# Side-chain replacements in a minibinder against an ArsR family regulator

A phenylalanine near the target's C-terminus, the first of an adjacent pair, sits among side chains from two binder helices while its backbone pairs with a binder loop. The target is an ArsR family transcriptional regulator from Nitrososphaerota, and the binder is a 94-residue minibinder.

Target sequence: MIIKSERLKRAILAAMADTELQKILDAVMHQSKSVNQIIRETDVSHTTAYRKMRWLVEEKLLIVDKIEITEDGKKSSLFRTVLKSFNVRYEYNNVVIEAEQNINALRKITEKFFSLDVR

Starting binder: DDDNYKILRDPRYRREIRRILGGDEEAIRRFYRALRRHLRRGQRRFRRVRRRFRGDPARLERELNAAYKRFMDEHDRLLDRYLDDKQYEAYMMI

Modelled complex:
């Protein structure tokens, strides 16, 4: 799909330019993961991971896919990417971004429209 | 019936959509009518796909994925029809 939102286009470009953001997105491309799993797999510091993941959620590049209960009885959010791939074309003072949606994130986003599970 | 759809029922979404449309009651009614119609069509399509392909899990998955993509593409076209660029940006951030 062609990205129409200027805010989202800027966020995509920022994420493509940032190695730590790329690592975080790559870690959850195919499977939702907790912050701790992401930290272990990416070697990004705790402080950096929390800050950058919060930004990714705020910019709609990451979603909470589900919530698990850990052994401690604590809630742990599992995160998933919204987009699967990007194609960026810079063309005469214009940035065109074509993105492929992550189908698992698309299903989750669609659920917010309905009171019951769409099953 | 209208209460069965989360985006129509949730007071937070209703408040944000009202704000985005500037409190224009006629625009709000038109938008919600279009949105409700879109939601009904989508739900019927998902149910039909589930029934038709119940015996073929791999095909069911592919057909549901196509239906989800179509639903969101149609939603985006609805937004383009009813919202200007500033309103579209605000809606995307709800």
């Amino acid at each position: 799909m062609i990205i129409k939102s200027e805010r989202l286009k800027r966020a995509i470009l920022a994420a493509m330019a940032d190695t730590e953001l790329q690592k975080i997105l790559d870690a959850v491309m195919h499977q939702s993961k907790s912050v701790n799993q992401i930290i272990r797999e990416t070697d990004v510091s705790h402080t950096t991971a929390y800050r950058k993941m919060r930004w990714l959620v705020e910019e709609k590049l990451l979603i909470v896919d589900k919530i698990e209960i850990t052994e401690d009885g604590k809630k742990s959010s599992l995160f998933r990417t919204v987009l699967k791939s990007f194609n960026v074309r810079y063309e005469y003072n214009n940035v065109v971004i074509e993105a492929e949606q992550n189908i698992n994130a698309l299903r989750k986003i669609t659920e917010k429209f309905f009171s019951l599970d769409v099953r | 019936d209208d209460d069965n759809y989360k985006i129509l029922r949730d007071p937070r979404y209703r408040r944000e959509i009202r704000r985005i449309l500037g409190g224009d009651e006629e625009a709000i009614r038109r938008f919600y009518r279009a949105l409700r119609r879109h939601l009904r069509r989508g739900q019927r399509r998902f149910r039909r796909v589930r029934r038709r392909f119940r015996g073929d899990p791999a095909r069911l998955e592919r057909e549901l994925n196509a239906a989800y993509k179509r639903f969101m593409d149609e939603h985006d076209r609805l937004l383009d029809r009813y919202l200007d660029d500033k309103q579209y940006e605000a809606y995307m951030m709800i």

All structures and binding changes here come from computational prediction, not from experiment. Each trial makes its replacements in the template, meaning the best binder so far.

## 1. F46→M + F71→L

Binder F46, in helix 2, rests against target T110, F114 and V118, while binder F71, in helix 3, meets target T110, F113 and F114. The variant is predicted to bind far worse and has no reliable placement on the target. The hydrophobic patch may need the broad faces of aromatic rings, though the two replacements cannot be judged separately.

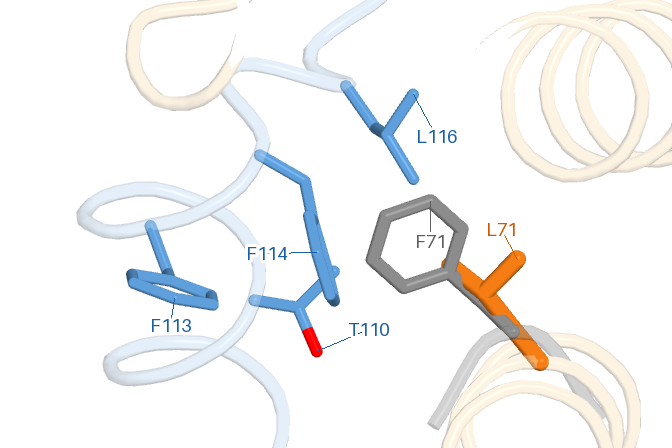
Binder F71→L, with the old side chain in gray, the new one in orange, and target T110, F113, F114 and L116 in blue. In every panel, a dashed line is a polar contact in that particular model; the text goes by what most predictions agree on, which may be fewer bonds.

## 2. E61→I + Y68→S + Y88→A

In helix 3, E61 grazes target R107, and Y68 lies against target R107 and T110. Y88, in helix 4, covers target K4 and S5. The predicted effect is strongly negative. No dependable complex emerges, plausibly because removing both tyrosine rings strips packing from separate parts of the site.

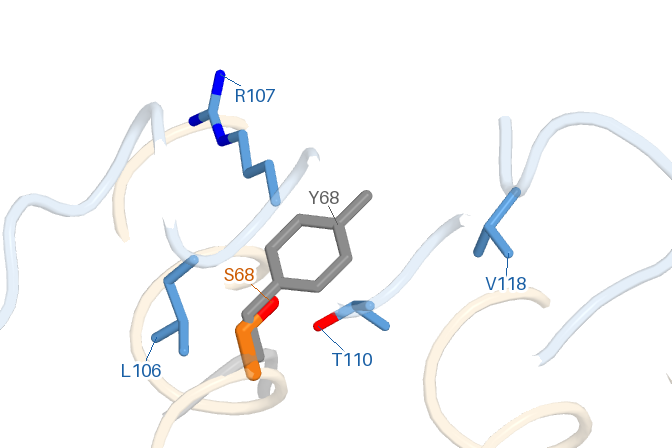
Binder Y68→S, overlaid on the template's pose, with target L106, R107, T110 and V118.

## 3. K6→E + R9→Y + L39→F + M72→R

In the binder's N-terminal loop, K6 pairs its backbone with target F113 and touches target S115, which R9 only brushes. Binder L39 contacts target F113 and F114, and M72 contacts target L106 and F113. This variant is expected to be a weaker binder. Its contacts are uncertain, but a charged arginine among nonpolar groups is one possible cost.

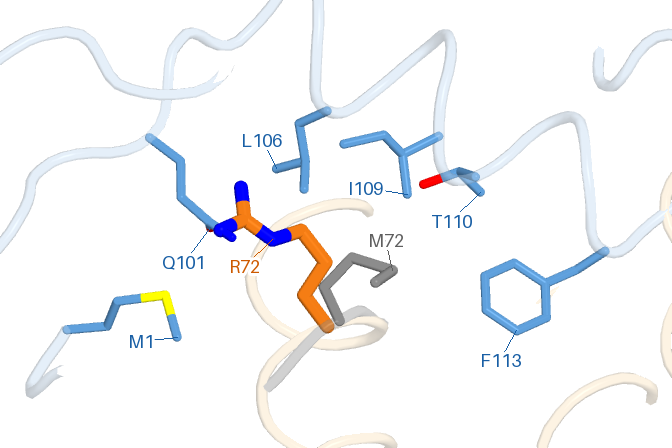
Binder M72→R, overlaid on the template's pose, near target L106, I109 and F113.

## 4. F46→Y + Y68→N + F71→R + M72→D

Binder F46, Y68 and F71 surround target T110, and M72 joins F71 against target F113. Predicted binding is much worse, and the binder's position is unresolved. Polar and charged groups probably suit this patch poorly, since burying them costs their interactions with water.

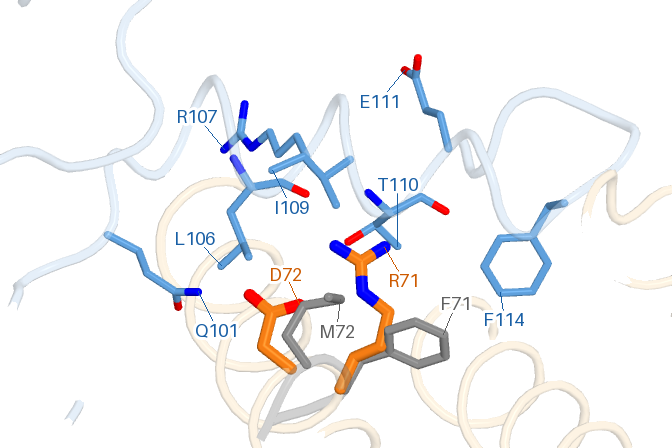
Binder M72→D + F71→R, overlaid on the template's pose, near target L106, I109, T110 and F114.

## 5. N4→T + E89→R + M92→Y + I94→Y

Binder N4 hydrogen-bonds through its backbone to target S115, and E89 bonds to target S5 and the backbone of target E6. Target K60 receives a light touch from M92 and a backbone hydrogen bond from I94. A far weaker binder is expected. There is no trustworthy pose to inspect, but arginine cannot replace glutamate as a hydrogen-bond acceptor, which may contribute.

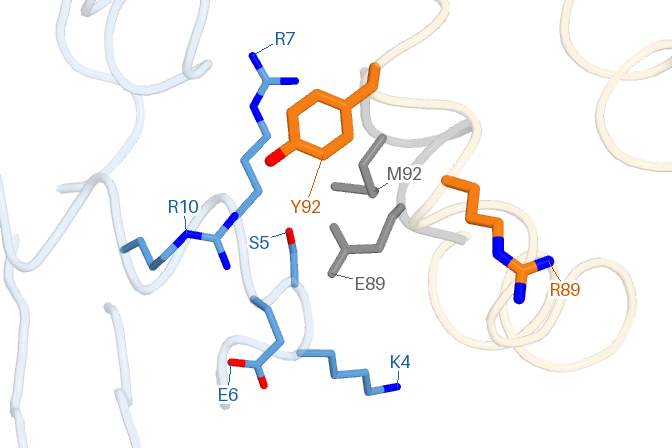
Binder M92→Y + E89→R, overlaid on the template's pose, with target S5, E6 and R7.

## 6. N4→E + M72→Y + M93→Q

Binder N4 bonds to target S115, M72 lies against target L106 and F113, and M93, in helix 4, leans on target R7 and K60. The variant is predicted to bind better and becomes the template.

Y72 keeps target L106 and reaches target M1 and Q101, while Q93 hydrogen-bonds to target R7. E4 has no persistent partner. Elsewhere, binder Y13 meets target F113 and Y68 bonds to target E111, although I94 loses its bond to target K60 and R50 nears the like-charged target R107. The broader ring at 72 and the polar partner for arginine may both help, but neither is tested alone.

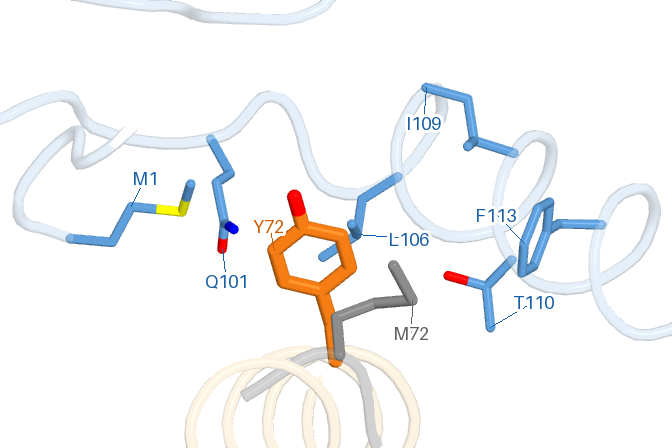
Binder M72→Y with target M1, Q101, L106 and I109.

## 7. K6→E + L35→K + F71→K + Y72→H

Binder K6 touches target S115, and L35, in helix 2, skims target F114. F71 sits against target T110 and F114, and Y72 against target M1, Q101 and L106. The predicted effect is large and negative, with no credible docking arrangement. Lysines beside target F114 probably put charge where nonpolar packing is needed.

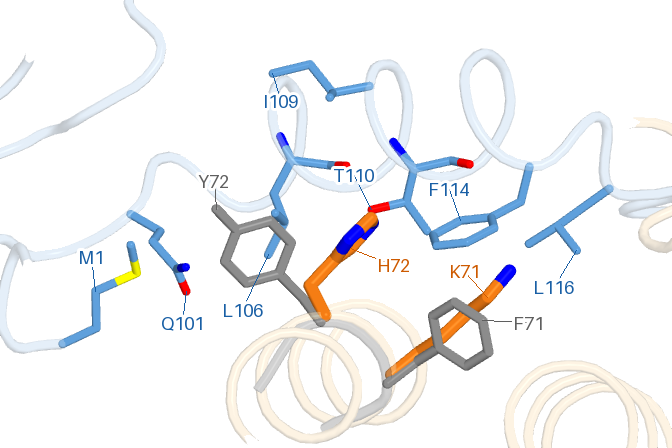
Binder Y72→H + F71→K, overlaid on the template's pose, near target M1, L106, T110 and F114.

## 8. D80→K + M92→F + Q93→A + I94→M

Binder D80, in helix 3, forms a salt bridge with target K4. M92 grazes target K60, Q93 bonds to target R7, and I94 now touches target F113. This combination is predicted to bind far worse. Its geometry is uncertain, but lysine could repel target K4, and alanine cannot keep glutamine's hydrogen bond.

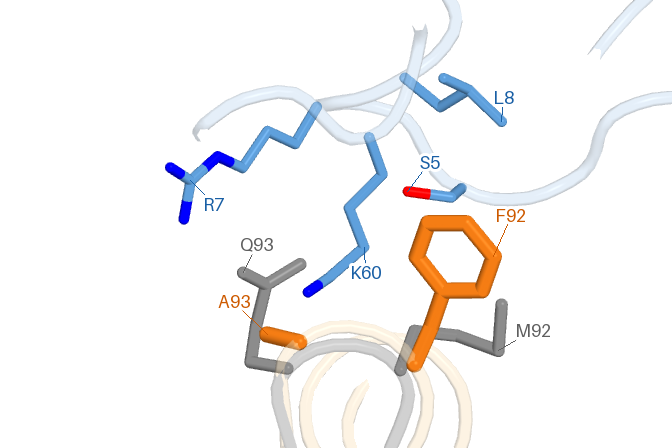
Binder M92→F + Q93→A with target S5, R7, L8 and K60.

## 9. Y5→M + G42→H

Neither Y5, in the binder's loop, nor G42, in helix 2, holds a lasting target contact in the template. The predicted effect is positive, and both replacements carry forward.

The binder shifts, setting M5 against target F114, which H42 just reaches. Binder E4 pairs its backbone with target S115, and K6 bonds to the backbone of target E111 and lies along target K112. Binder I7 loses its packing with target F114, as does Y13 with target F113, while R50 moves clear of target R107. Flexible methionine may help the loop settle, though histidine could share the credit.

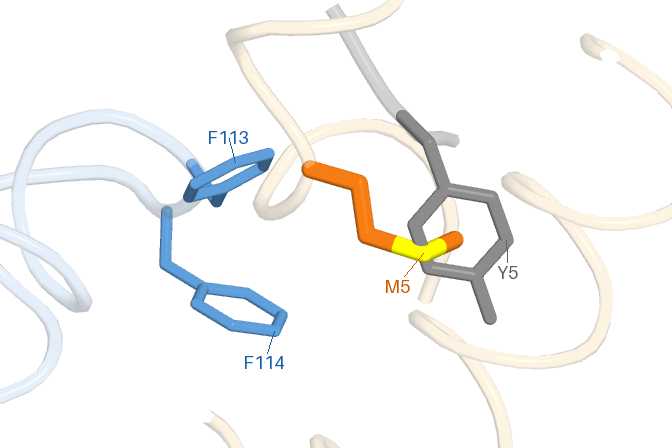
Binder Y5→M with target F113 and F114.

## 10. L35→K + Y68→I + Y72→Q + E89→Y

Binder L35 brushes target F113, Y68 covers target L106, R107 and T110, and Y72 meets target M1, Q101, L106 and I109. E89 bonds to target S5 and E6. The variant is expected to be a much weaker binder and cannot be placed reliably. Losing the rings around target L106 together with the carboxylate at 89 is a plausible cause.

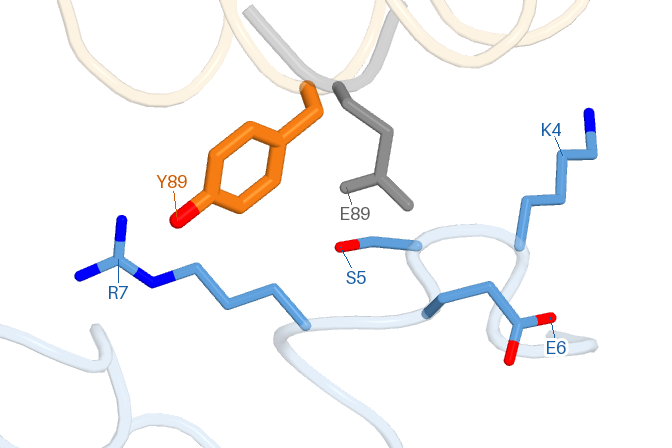
Binder E89→Y, overlaid on the template's pose, with target K4, S5, E6 and R7.

## 11. Q43→A + L79→A + D80→T

Binder Q43, in helix 2, lightly touches target F114, L79 has no regular partner, and D80 pairs with target K4. Predicted binding is essentially unchanged, so the template stays.

A43 rests on target F114, and T80 still touches target K4 without the salt bridge. Binder D3 gains a backbone hydrogen bond to target S115. The bridge from position 80 appears dispensable here, perhaps because binder D76 also pairs with that lysine or because the new contacts compensate.

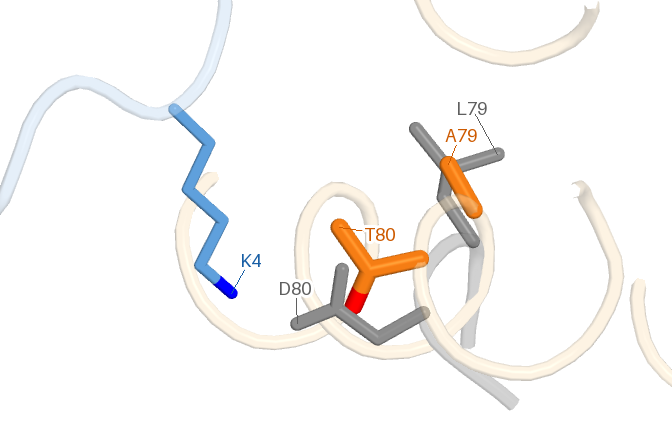
Binder D80→T + L79→A with target K4.

## 12. E4→R + E89→R

Binder E4 pairs with the backbone of target S115, and E89 bonds to target S5 and E6. The double charge reversal is predicted to bind worse.

In a shifted pose, R4 keeps the backbone bond, but R89 gives up its hydrogen bonds and sits against target E58, near the positive target R7. Binder K69 takes over from Y72 at target M1 and Q101, and D76 loses its bridge to target K4. These changes make position 89 the likelier cause.

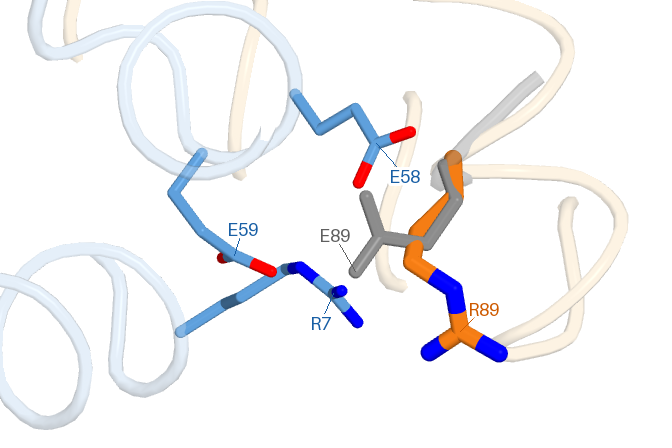
Binder E89→R, with the template overlaid on the variant's pose, near target R7, E58 and E59.

## 13. D80→W + I94→D

Binder D80 bridges to target K4, and the terminal I94 skims target K60. Predicted binding falls sharply.

W80 finds no stable partner, and D94 only grazes target K60 and K112. Binder Y88 comes off target K4, and K69 off target L106. Since threonine is tolerated at 80 in trial 11, tryptophan's bulk or the added terminal charge seems a better explanation than the missing salt bridge alone.

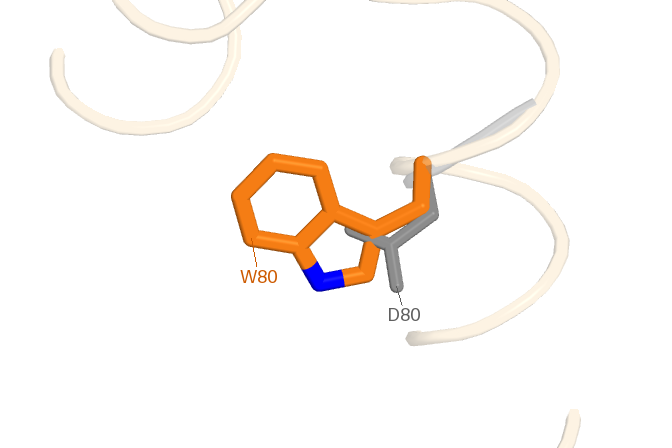
Binder D80→W, with the template overlaid on the variant's pose.

## 14. K6→D + F46→W + R50→Q + N65→L

Binder K6 engages the target from E111 to S115, and F46 lies against target T110 and F114. R50, in helix 2, brushes target V118 and R119, while N65, in helix 3, meets target I103. The predicted effect is strongly negative, and no clear pose results. Aspartate may be too short to reproduce lysine's contacts, and tryptophan may crowd the hydrophobic patch.

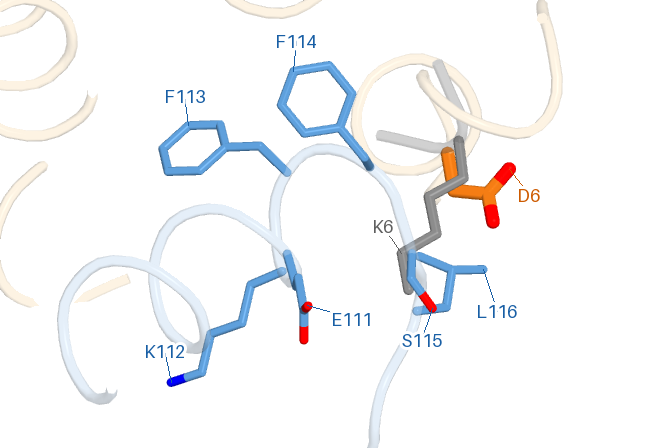
Binder K6→D with target E111, K112, F113, F114 and S115.

## 15. K6→E + R50→E

Binder K6 bonds to the backbone at target E111 and F113, and R50 lightly touches the target's last residues. This pair is predicted to bind far worse.

The binder moves, leaving E6 without a steady contact and E50 bridged to target K75. Binder E4 and I7 lose their backbone bonds, and M5 leaves target F114. An acid at 6 may dislodge the loop, since the carbonyls at a helix's end favor positive charge, but the reversal at 50 could also drive the shift.

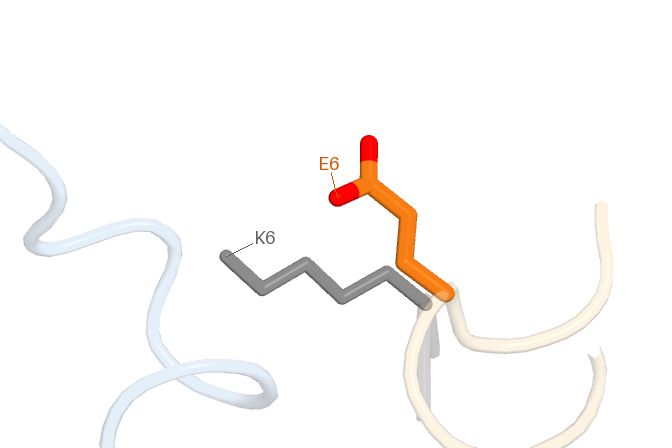
Binder K6→E, with the template overlaid on the variant's pose.

## 16. Y88→A + E89→H + Q93→Y

Along binder helix 4, Y88 rests on target K4, E89 bonds to target S5 and E6, and Q93 bonds to target R7. A much weaker binder is expected.

The binder adopts a different pose, with A88 disengaged, H89 against target M1, and Y93 against target M1 and L8. This suggests that the original side chains together hold helix 4 in register.

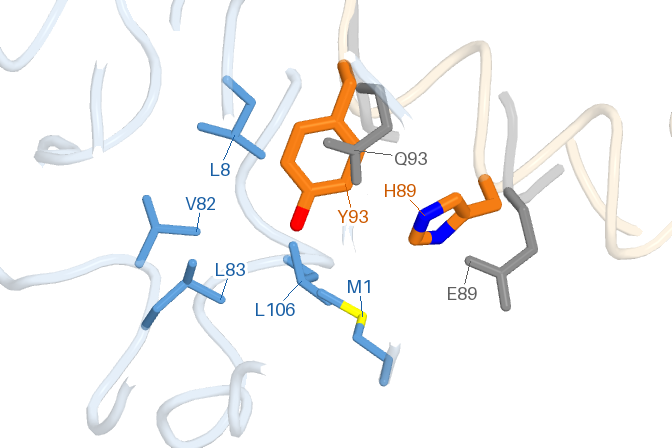
Binder Q93→Y + E89→H, with the template overlaid on the variant's pose, near target M1, L8, V82 and L83.

## 17. D1→G + Q43→A + R77→A + Y82→E

Binder Q43 grazes target F114, while the terminal D1 and helix 3 residues R77 and Y82 make no consistent target contact. The variant is predicted to bind better and becomes the template.

A43 lightly touches target F114 and V118, and the other new residues stay uninvolved. The contacts do not explain the gain, and Q43→A also appears in the neutral trial 11.

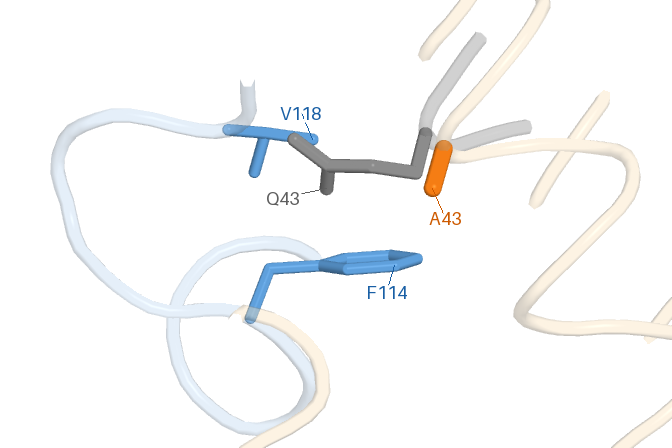
Binder Q43→A with target F114 and V118.

## The final design and what the target favors

The best design comes from trial 17 and is predicted to bind far better than the start. It carries D1→G + N4→E + Y5→M + G42→H + Q43→A + M72→Y + R77→A + Y82→E + M93→Q.

Final binder: GDDEMKILRDPRYRREIRRILGGDEEAIRRFYRALRRHLRRHARRFRRVRRRFRGDPARLERELNAAYKRFYDEHDALLDRELDDKQYEAYMQI

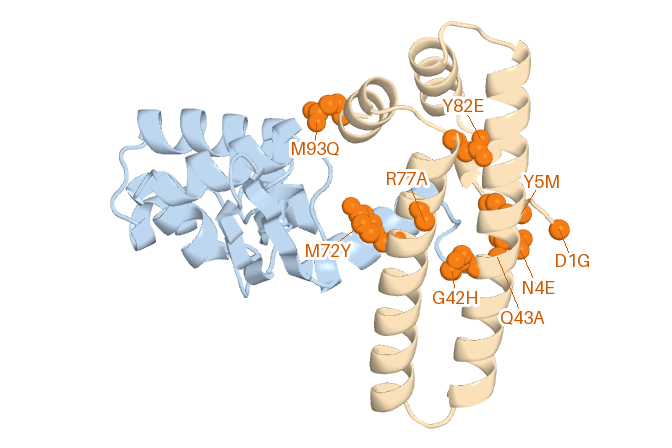
The final complex, with the target in pale blue, the binder in pale orange, and side chains that differ from the start as orange spheres.

Every trial combines replacements, so preferences at single positions remain inferences. The predictions favor a hydrophobic, largely aromatic face over target L106, T110, F113 and F114, supplied by binder L39, F46, Y68, F71 and Y72. Beside it, they favor a loop that pairs its backbone with target F113 and S115, with methionine at binder position 5 and lysine at 6.

At the target's N-terminus, the favored chemistry is more polar. Binder D76 and a small residue at 80, aspartate or threonine, meet target K4 alongside the ring of binder Y88. Hydrogen-bond acceptors, binder E89 and Q93, serve target S5, E6 and R7.

The predictions disfavor combinations that shrink or charge the aromatic face, or that place an acid at binder position 6, lysine or tryptophan at 80, or arginine or a ring at 89.